# Shaping a nanobody against an archaeal PRC-barrel domain

A tyrosine on a loop of the target, an archaeal PRC-barrel domain-containing protein, offers a binder both an aromatic face and a hydroxyl. The site also includes hydrophobic strand residues, an arginine and an aspartate. Every structure and effect described here comes from computer prediction, and none from a binding experiment.

Target sequence: MAKDEPIKSKALFNKVVITNKGYRLGDVDNIIFVVQTGELIKLVLTNQSAYAINLDLEKENGKSVIPYNTIINVGDYIIVDEQKLKEKIF

Starting nanobody: QVQLVESGGGLVQPRGSLRLSCAASGFTFSSYFMSWYRQAPGKEREMVSTIDPKGEVINYSDSVKGRFTISRDNAKNTVYLHMNSLKPEDTAVYYCNAFSRGDEPWGQGTQVTVSS

Structure prediction before any mutation:
């Protein structure tokens, strides 16, 4: 992806989410954003790993969520900052 | 039938080397992350290394960095773990794991024993 190129929200769905330490967390099931501004707030996971369960992540309707500000990179898969997830600093 | 079959385990002396192989079948190998995990007796299974589908993003646990090298050959549907400078604490069953969206098959494991 070019640095400034916008992406369609459907391109995020079903991407594998891993931490920057290489642990799988799950797959993107849904996104949460502010409609008026388009600001991405959270990713909702499905098929979460045992590792993700042990991180005790925030839940939305029983599914673990990833705050957008923990995302390091979005490419063929999504990389998130494991330390930010563990510290729950948003 | 999804299969992951590990090989190359065995008994080795400290500071020795081994190369583990994991042959994959029944899925599109080039679309999967491949990982090695290990489990020693009485301990939890831990991640050793993972490699992305293209072989561009590689992670190692701190305990093996600088000693182990993961690689993959997508033409042969095989992932490797080259283990150098082996220590008694590396003794474990080593498992091959793959993951993509919605799927996470595991191998049966291969024993690595580093004699003291």
């Amino acid at each position: 992806m070019a640095k400034d190129e916008p992406i369609k929200s459907k391109a995020l769905f079903n991407k594998v989410v891993i931490t920057n330490k290489g642990y799988r967390l799950g797959d993107v099931d849904n996104i949460i954003f502010v409609v008026q501004t388009g600001e991405l707030i959270k990713l909702v996971l499905t098929n979460q790993s045992a590792y993700a369960i042990n991180l005790d992540l925030e839940k939305e309707n029983g599914k673990s969520v990833i705050p957008y500000n923990t995302i390091i990179n979005v490419g063929d898969y999504i990389i998130v900052d494991e330390q930010k997830l563990k510290e729950k600093i948003f | 039938q999804v299969q992951l079959v590990e090989s190359g385990g065995g008994l080795v002396q400290p500071r020795g080397s081994l190369r583990l192989s994991c042959a994959a079948s029944g899925f599109t190998f080039s679309s999967y992350f491949m990982s090695w995990y290990r489990q020693a007796p009485g301990k939890e299974r831990e991640m050793v290394s993972t490699i992305d589908p293209k072989g561009e993003v590689i992670n190692y646990s701190d305990s093996v960095k600088g000693r182990f090298t993961i690689s993959r050959d997508n033409a042969k549907n095989t992932v490797y773990l080259h283990m150098n400078s082996l220590k008694p604490e590396d003794t474990a069953v080593y498992y091959c794991n793959a993951f993509s969206r919605g799927d996470e098959p595991w191998g049966q494991g291969t024993q690595v024993t580093v004699s003291s």

Numbering is sequential along each chain and follows no antibody scheme. The tyrosine is target Y77, and the binder's F33 and D52 lie against it. Each variant is built on the running best, initially the starting nanobody, and compared with it.

## 1. F33S and N59S

F33S with N59S gives a large predicted loss. Binder F33, in CDR1, covered target I18 and Y77, while N59, in CDR2, rested against target K21 and G22. Serine is probably too small to replace either surface, though the variant has no reliable pose to confirm this.

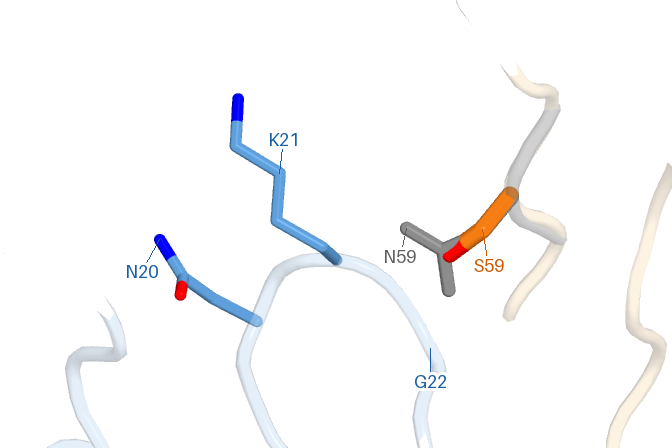
N59S near target N20, K21 and G22, overlaid on the earlier pose, with the old side chain gray, the new one orange and target residues blue. The close-ups each come from a single predicted structure, whose polar contacts are dashed; the text follows the consensus of the predictions, so the two can differ.

## 2. S100R and G102S

With S100R and G102S in CDR3, predicted binding is much weaker. S100 only grazed target V16 and D27, and the backbone of G102 hydrogen-bonded to D27. The new placement is uncertain, but arginine may crowd the loop, or the bond may need a conformation that glycine adopts easily.

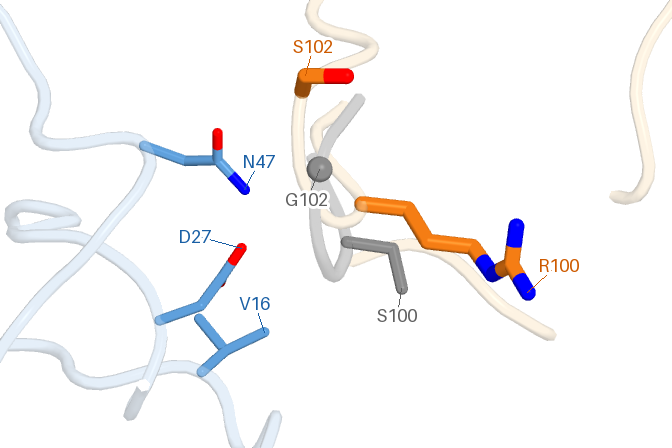
G102S and S100R with target V16, D27 and N47.

## 3. K54R and R101M

K54R with R101M is predicted to be harmless, but brings no gain. In CDR2, arginine preserves lysine's salt bridge to target D76. In CDR3, methionine lies along target N14 and D27 as R101 did, without the hydrogen bond to N14, suggesting that a long side chain suffices here. The starting design remains the running best.

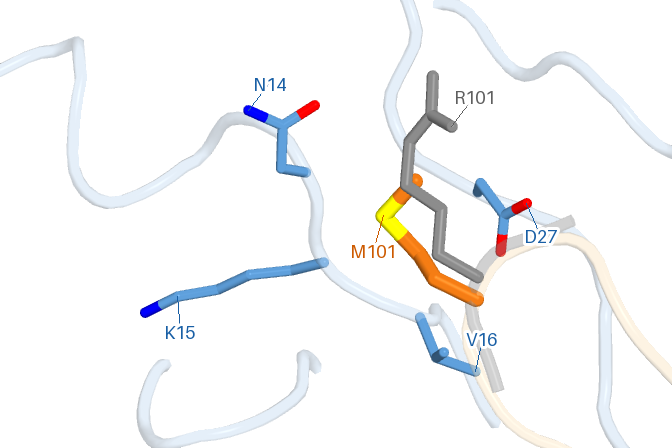
R101M with target N14, K15, V16 and D27.

## 4. F33E, R101E and G102L

The combination of F33E, R101E and G102L scores far below the running best. No dependable pose emerges, but each substitution has a plausible cost. F33E brings charge to hydrophobic target I18, R101E puts an acid beside target D27, and G102L adds bulk where the backbone met that aspartate.

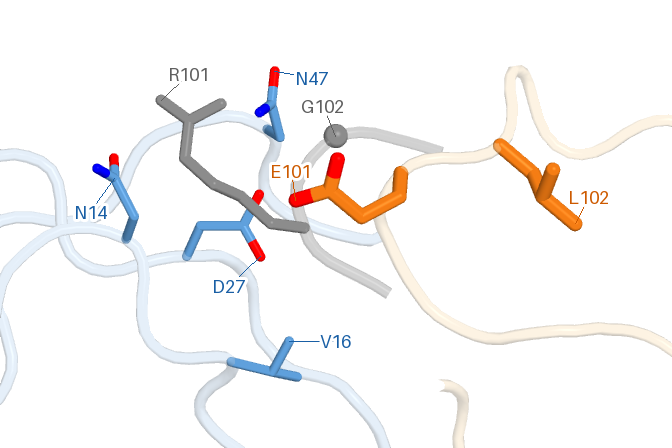
R101E and G102L overlaid on the earlier pose, with target N14, V16, D27 and N47.

## 5. P53G and F99I

P53G and F99I together are predicted to be severely damaging, and the binder's position becomes uncertain. In CDR3, F99 spanned target V16, I18 and R24, a surface that branched isoleucine may cover less well than a flat ring. P53 merely brushed target Y77, although glycine could loosen CDR2.

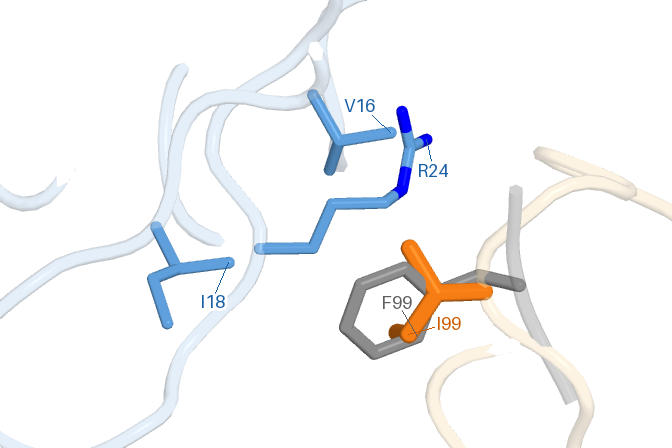
F99I overlaid on the earlier pose, with target V16, I18 and R24.

## 6. N59V, F99Y and R101F

Predicted binding is weaker with N59V, F99Y and R101F. Tyrosine retains the ring at 99 but adds a hydroxyl near hydrophobic target V16 and I18. The other substitutions remove polar groups beside target K21 and N14. Without a trustworthy pose, the cause stays open.

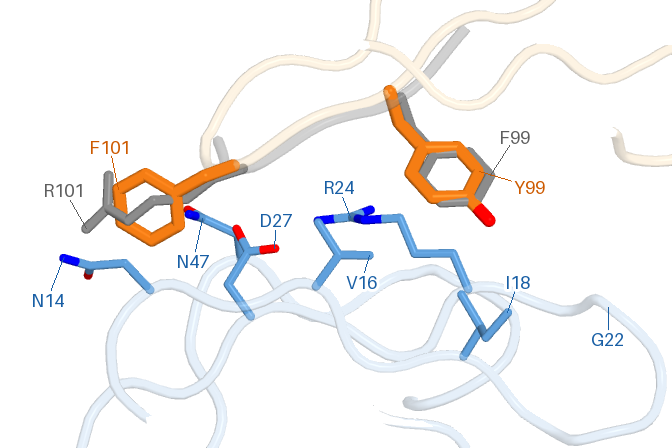
F99Y and R101F with target N14, V16, I18, G22, R24, D27 and N47.

## 7. T50V, F99R and S100I

A large predicted loss follows T50V, F99R and S100I. Valine removes the hydroxyl of CDR2's T50, which lay against target G22, and isoleucine enlarges a lightly contacting residue. Arginine at 99 could repel target R24 while leaving V16 and I18 poorly covered, though no convincing complex is predicted.

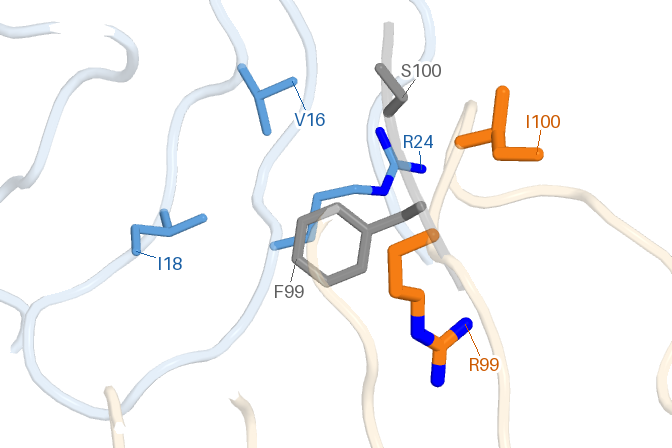
F99R and S100I overlaid on the earlier pose, with target V16, I18 and R24.

## 8. F99Y, S100R and G102P

F99Y, S100R and G102P score below the running best, with no well-defined pose. Proline lacks a backbone NH and restricts the loop, which may disrupt the bond G102 made to target D27. The other substitutions also appeared in earlier losses, so none can be singled out.

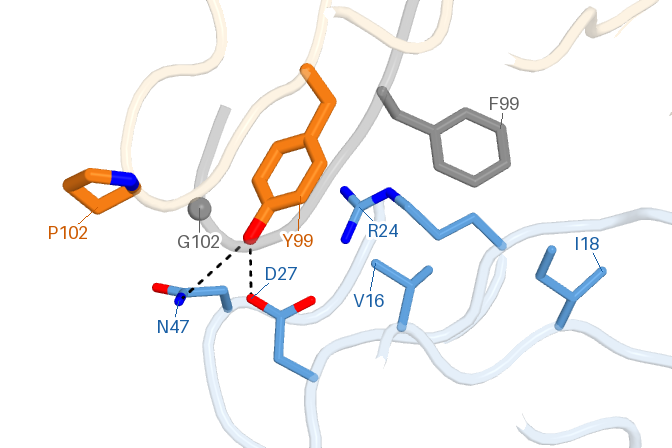
F99Y and G102P with target V16, I18, R24, D27 and N47.

## 9. E56V, I58L and S100N

E56V, I58L and S100N produce a predicted gain. In CDR2, I58 had no consistent target contact, whereas leucine reaches target I18 and Y77, perhaps because it branches farther from the backbone. Position 56 makes no lasting contact either way, and N100 only skims target V16 and R24.

Elsewhere, binder F33 meets target V16, framework Y37 meets Y23, and T50 hydrogen-bonds to the G22 backbone, while N59 leaves G22. Leucine's packing is an appealing explanation, but it is not tested alone. All three substitutions enter the running best.

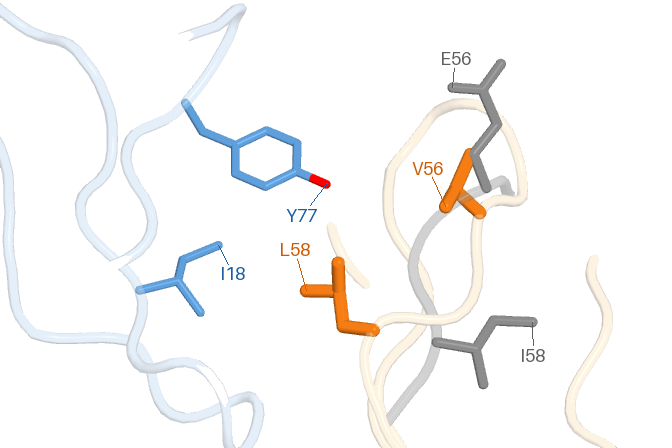
I58L and E56V with target I18 and Y77.

## 10. T50A and R101Y

T50A with R101Y is predicted to be harmful. Alanine cannot make threonine's hydrogen bond to the target G22 backbone and hardly reaches that residue. Y101 keeps the packing on target N14 and D27, adding contact with K15 and a hydrogen bond to N14.

Meanwhile, binder L58 trades target I18 for G22, D52 loses its packing on Y77, and the salt bridge from K54 to D76 breaks. The disturbance along CDR2 seems to outweigh tyrosine's additions.

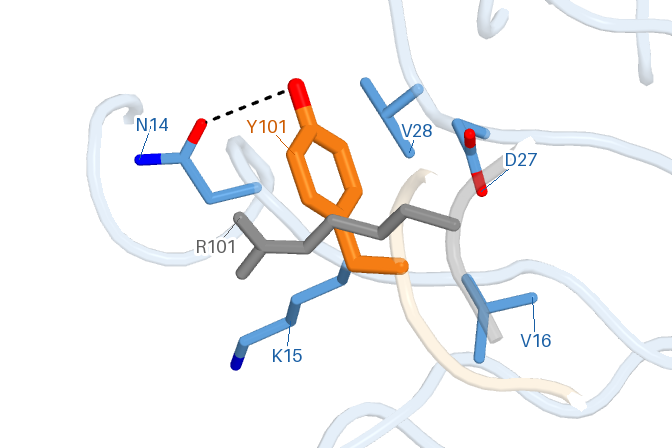
R101Y with target N14, K15, V16, D27 and V28.

## 11. L58M and N100D

Predicted binding is much weaker after L58M and N100D. Flexible methionine fails to hold leucine's contacts with target I18 and Y77. D100 grazes target V16 and R24 as asparagine did, forming no salt bridge to repay its charge. Binder Y37 leaves target Y23, and N59 shifts its hydrogen bond from the K21 backbone to that of N20 while regaining G22. The lost hydrophobic packing probably contributes.

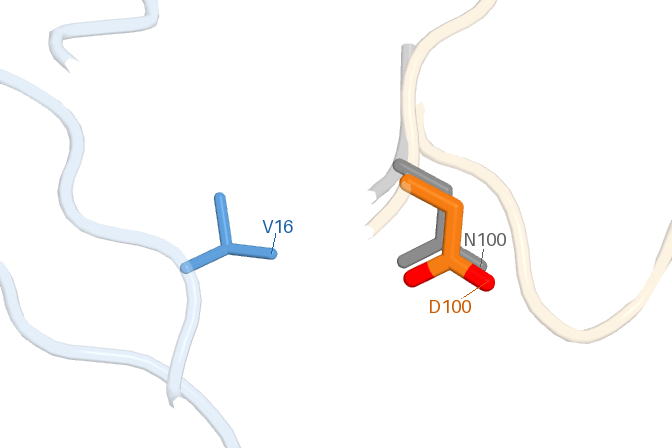
N100D with target V16.

## 12. D52Y and E104L

D52Y with E104L is predicted to be advantageous. In CDR2, tyrosine gives up aspartate's hydrogen bond to target Y77 but keeps the packing, now with an aromatic ring, and neighbouring P53 settles against Y77 too. In CDR3, L104 has no steady contact where glutamate paired with target R24.

That arginine now pairs with binder D103, while R101 gains a backbone hydrogen bond to R24 and a salt bridge to target D27. Binder F33 loses V16, K54 loses D76, and L58 leaves I18 and now rests on N20. Better coverage of Y77 or the rearranged CDR3 could explain the gain. Both substitutions are carried forward.

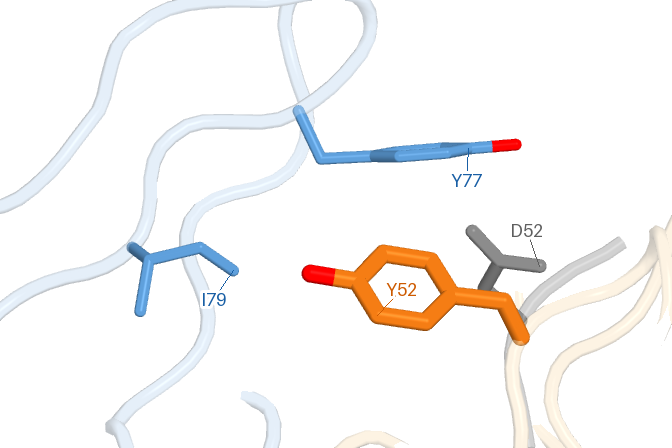
D52Y with target Y77 and I79.

## 13. Y52F, R101S and D103Q

Y52F, R101S and D103Q give a predicted loss. F52 still covers target Y77 and also reaches I79. S101 keeps the backbone bond to target R24 but loses the contacts with N14, N47 and D27, salt bridge included. Neutral Q103 gives up the salt bridge to R24 and just brushes target S49. New backbone bonds from binder M47 to target Y23 and from N100 to R24 apparently cannot offset the weakened CDR3 network.

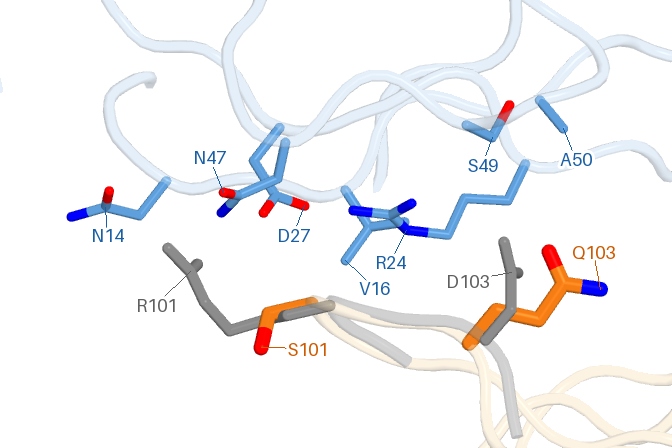
R101S and D103Q with target N14, V16, R24, D27, N47, S49 and A50.

## 14. L58M and F99L

L58M with F99L scores far below the running best and yields no credible pose. L58 lay against target N20, and F99 against I18 and R24. Leucine keeps position 99 hydrophobic, so shape may matter there, but L58M also featured in an earlier large loss.

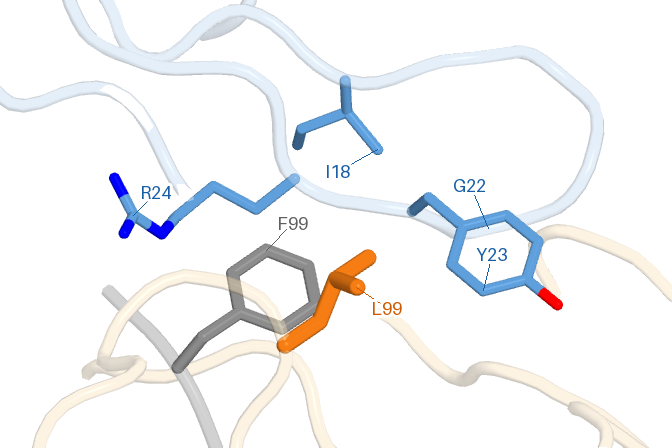
F99L overlaid on the earlier pose, with target I18, G22, Y23 and R24.

## 15. F33I, Y52V and N59R

F33I, Y52V and N59R are predicted to be very damaging. Both rings that lay against target Y77 become smaller, branched side chains. Arginine replaces an asparagine hydrogen-bonded to the target K21 backbone and brings like charge near that lysine. Either change could explain why the pose is unresolved.

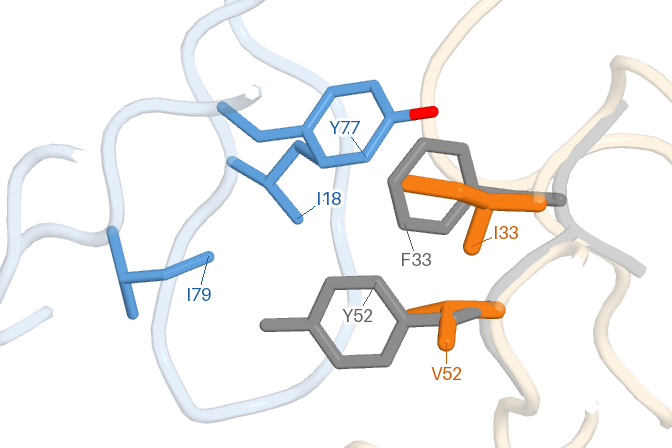
F33I and Y52V overlaid on the earlier pose, with target I18, Y77 and I79.

## 16. L58T, N59D and D103G

Predicted binding is far weaker with L58T, N59D and D103G, and no pose can be trusted. Threonine offers target N20 less surface, aspartate lacks the amide NH2 that probably bonded to the K21 backbone, and glycine removes the salt bridge to target R24.

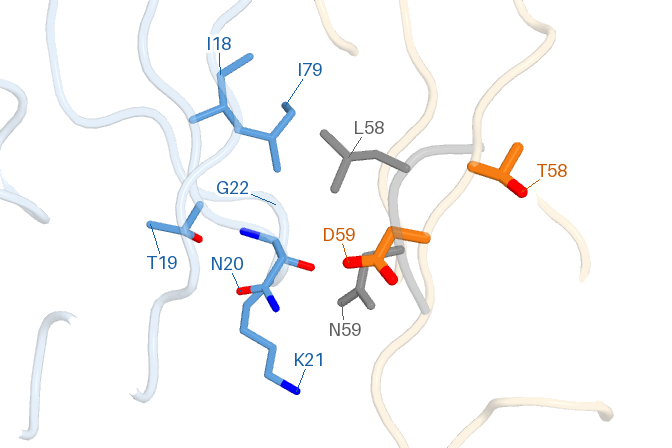
N59D and L58T overlaid on the earlier pose, with target I18, T19, N20, K21, G22 and I79.

## The resulting design

Variant 12 is the overall best, carrying D52Y, E56V, I58L, S100N and E104L. It scores far above the starting nanobody, and its predicted interface is moderately confident.

Final nanobody: QVQLVESGGGLVQPRGSLRLSCAASGFTFSSYFMSWYRQAPGKEREMVSTIYPKGVVLNYSDSVKGRFTISRDNAKNTVYLHMNSLKPEDTAVYYCNAFNRGDLPWGQGTQVTVSS

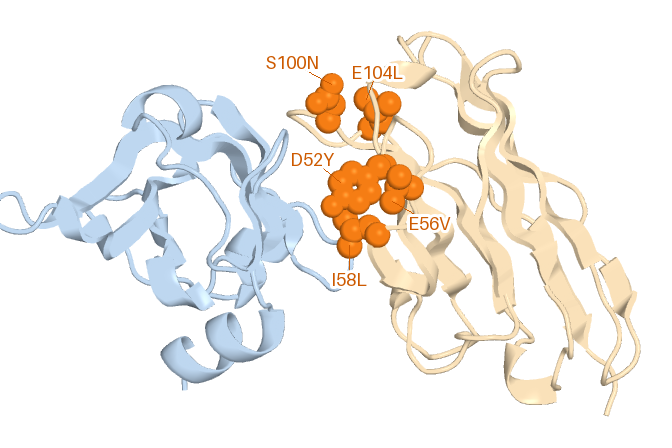
The final complex, with the target pale blue, the binder pale orange and side chains that differ from the start as orange spheres.

## What this target wants

The predictions favor aromatic cover for target I18 and Y77, supplied by binder F33, Y52 and F99, with P53 alongside. Along the target loop from N20 to Y23, they favor leucine at 58, hydrogen-bonding T50 and N59, and framework packing from Y37 and M47. In CDR3, they favor complementary charges, with R101 facing target D27 and D103 facing R24, although methionine at 101 was tolerated in the starting design.

The predictions argue against replacing F33, F99, N59 or G102, removing the T50 hydroxyl, putting methionine at 58, or stripping the charges from 101 and 103 together. Because every variant combined substitutions, these preferences for individual positions remain inferences.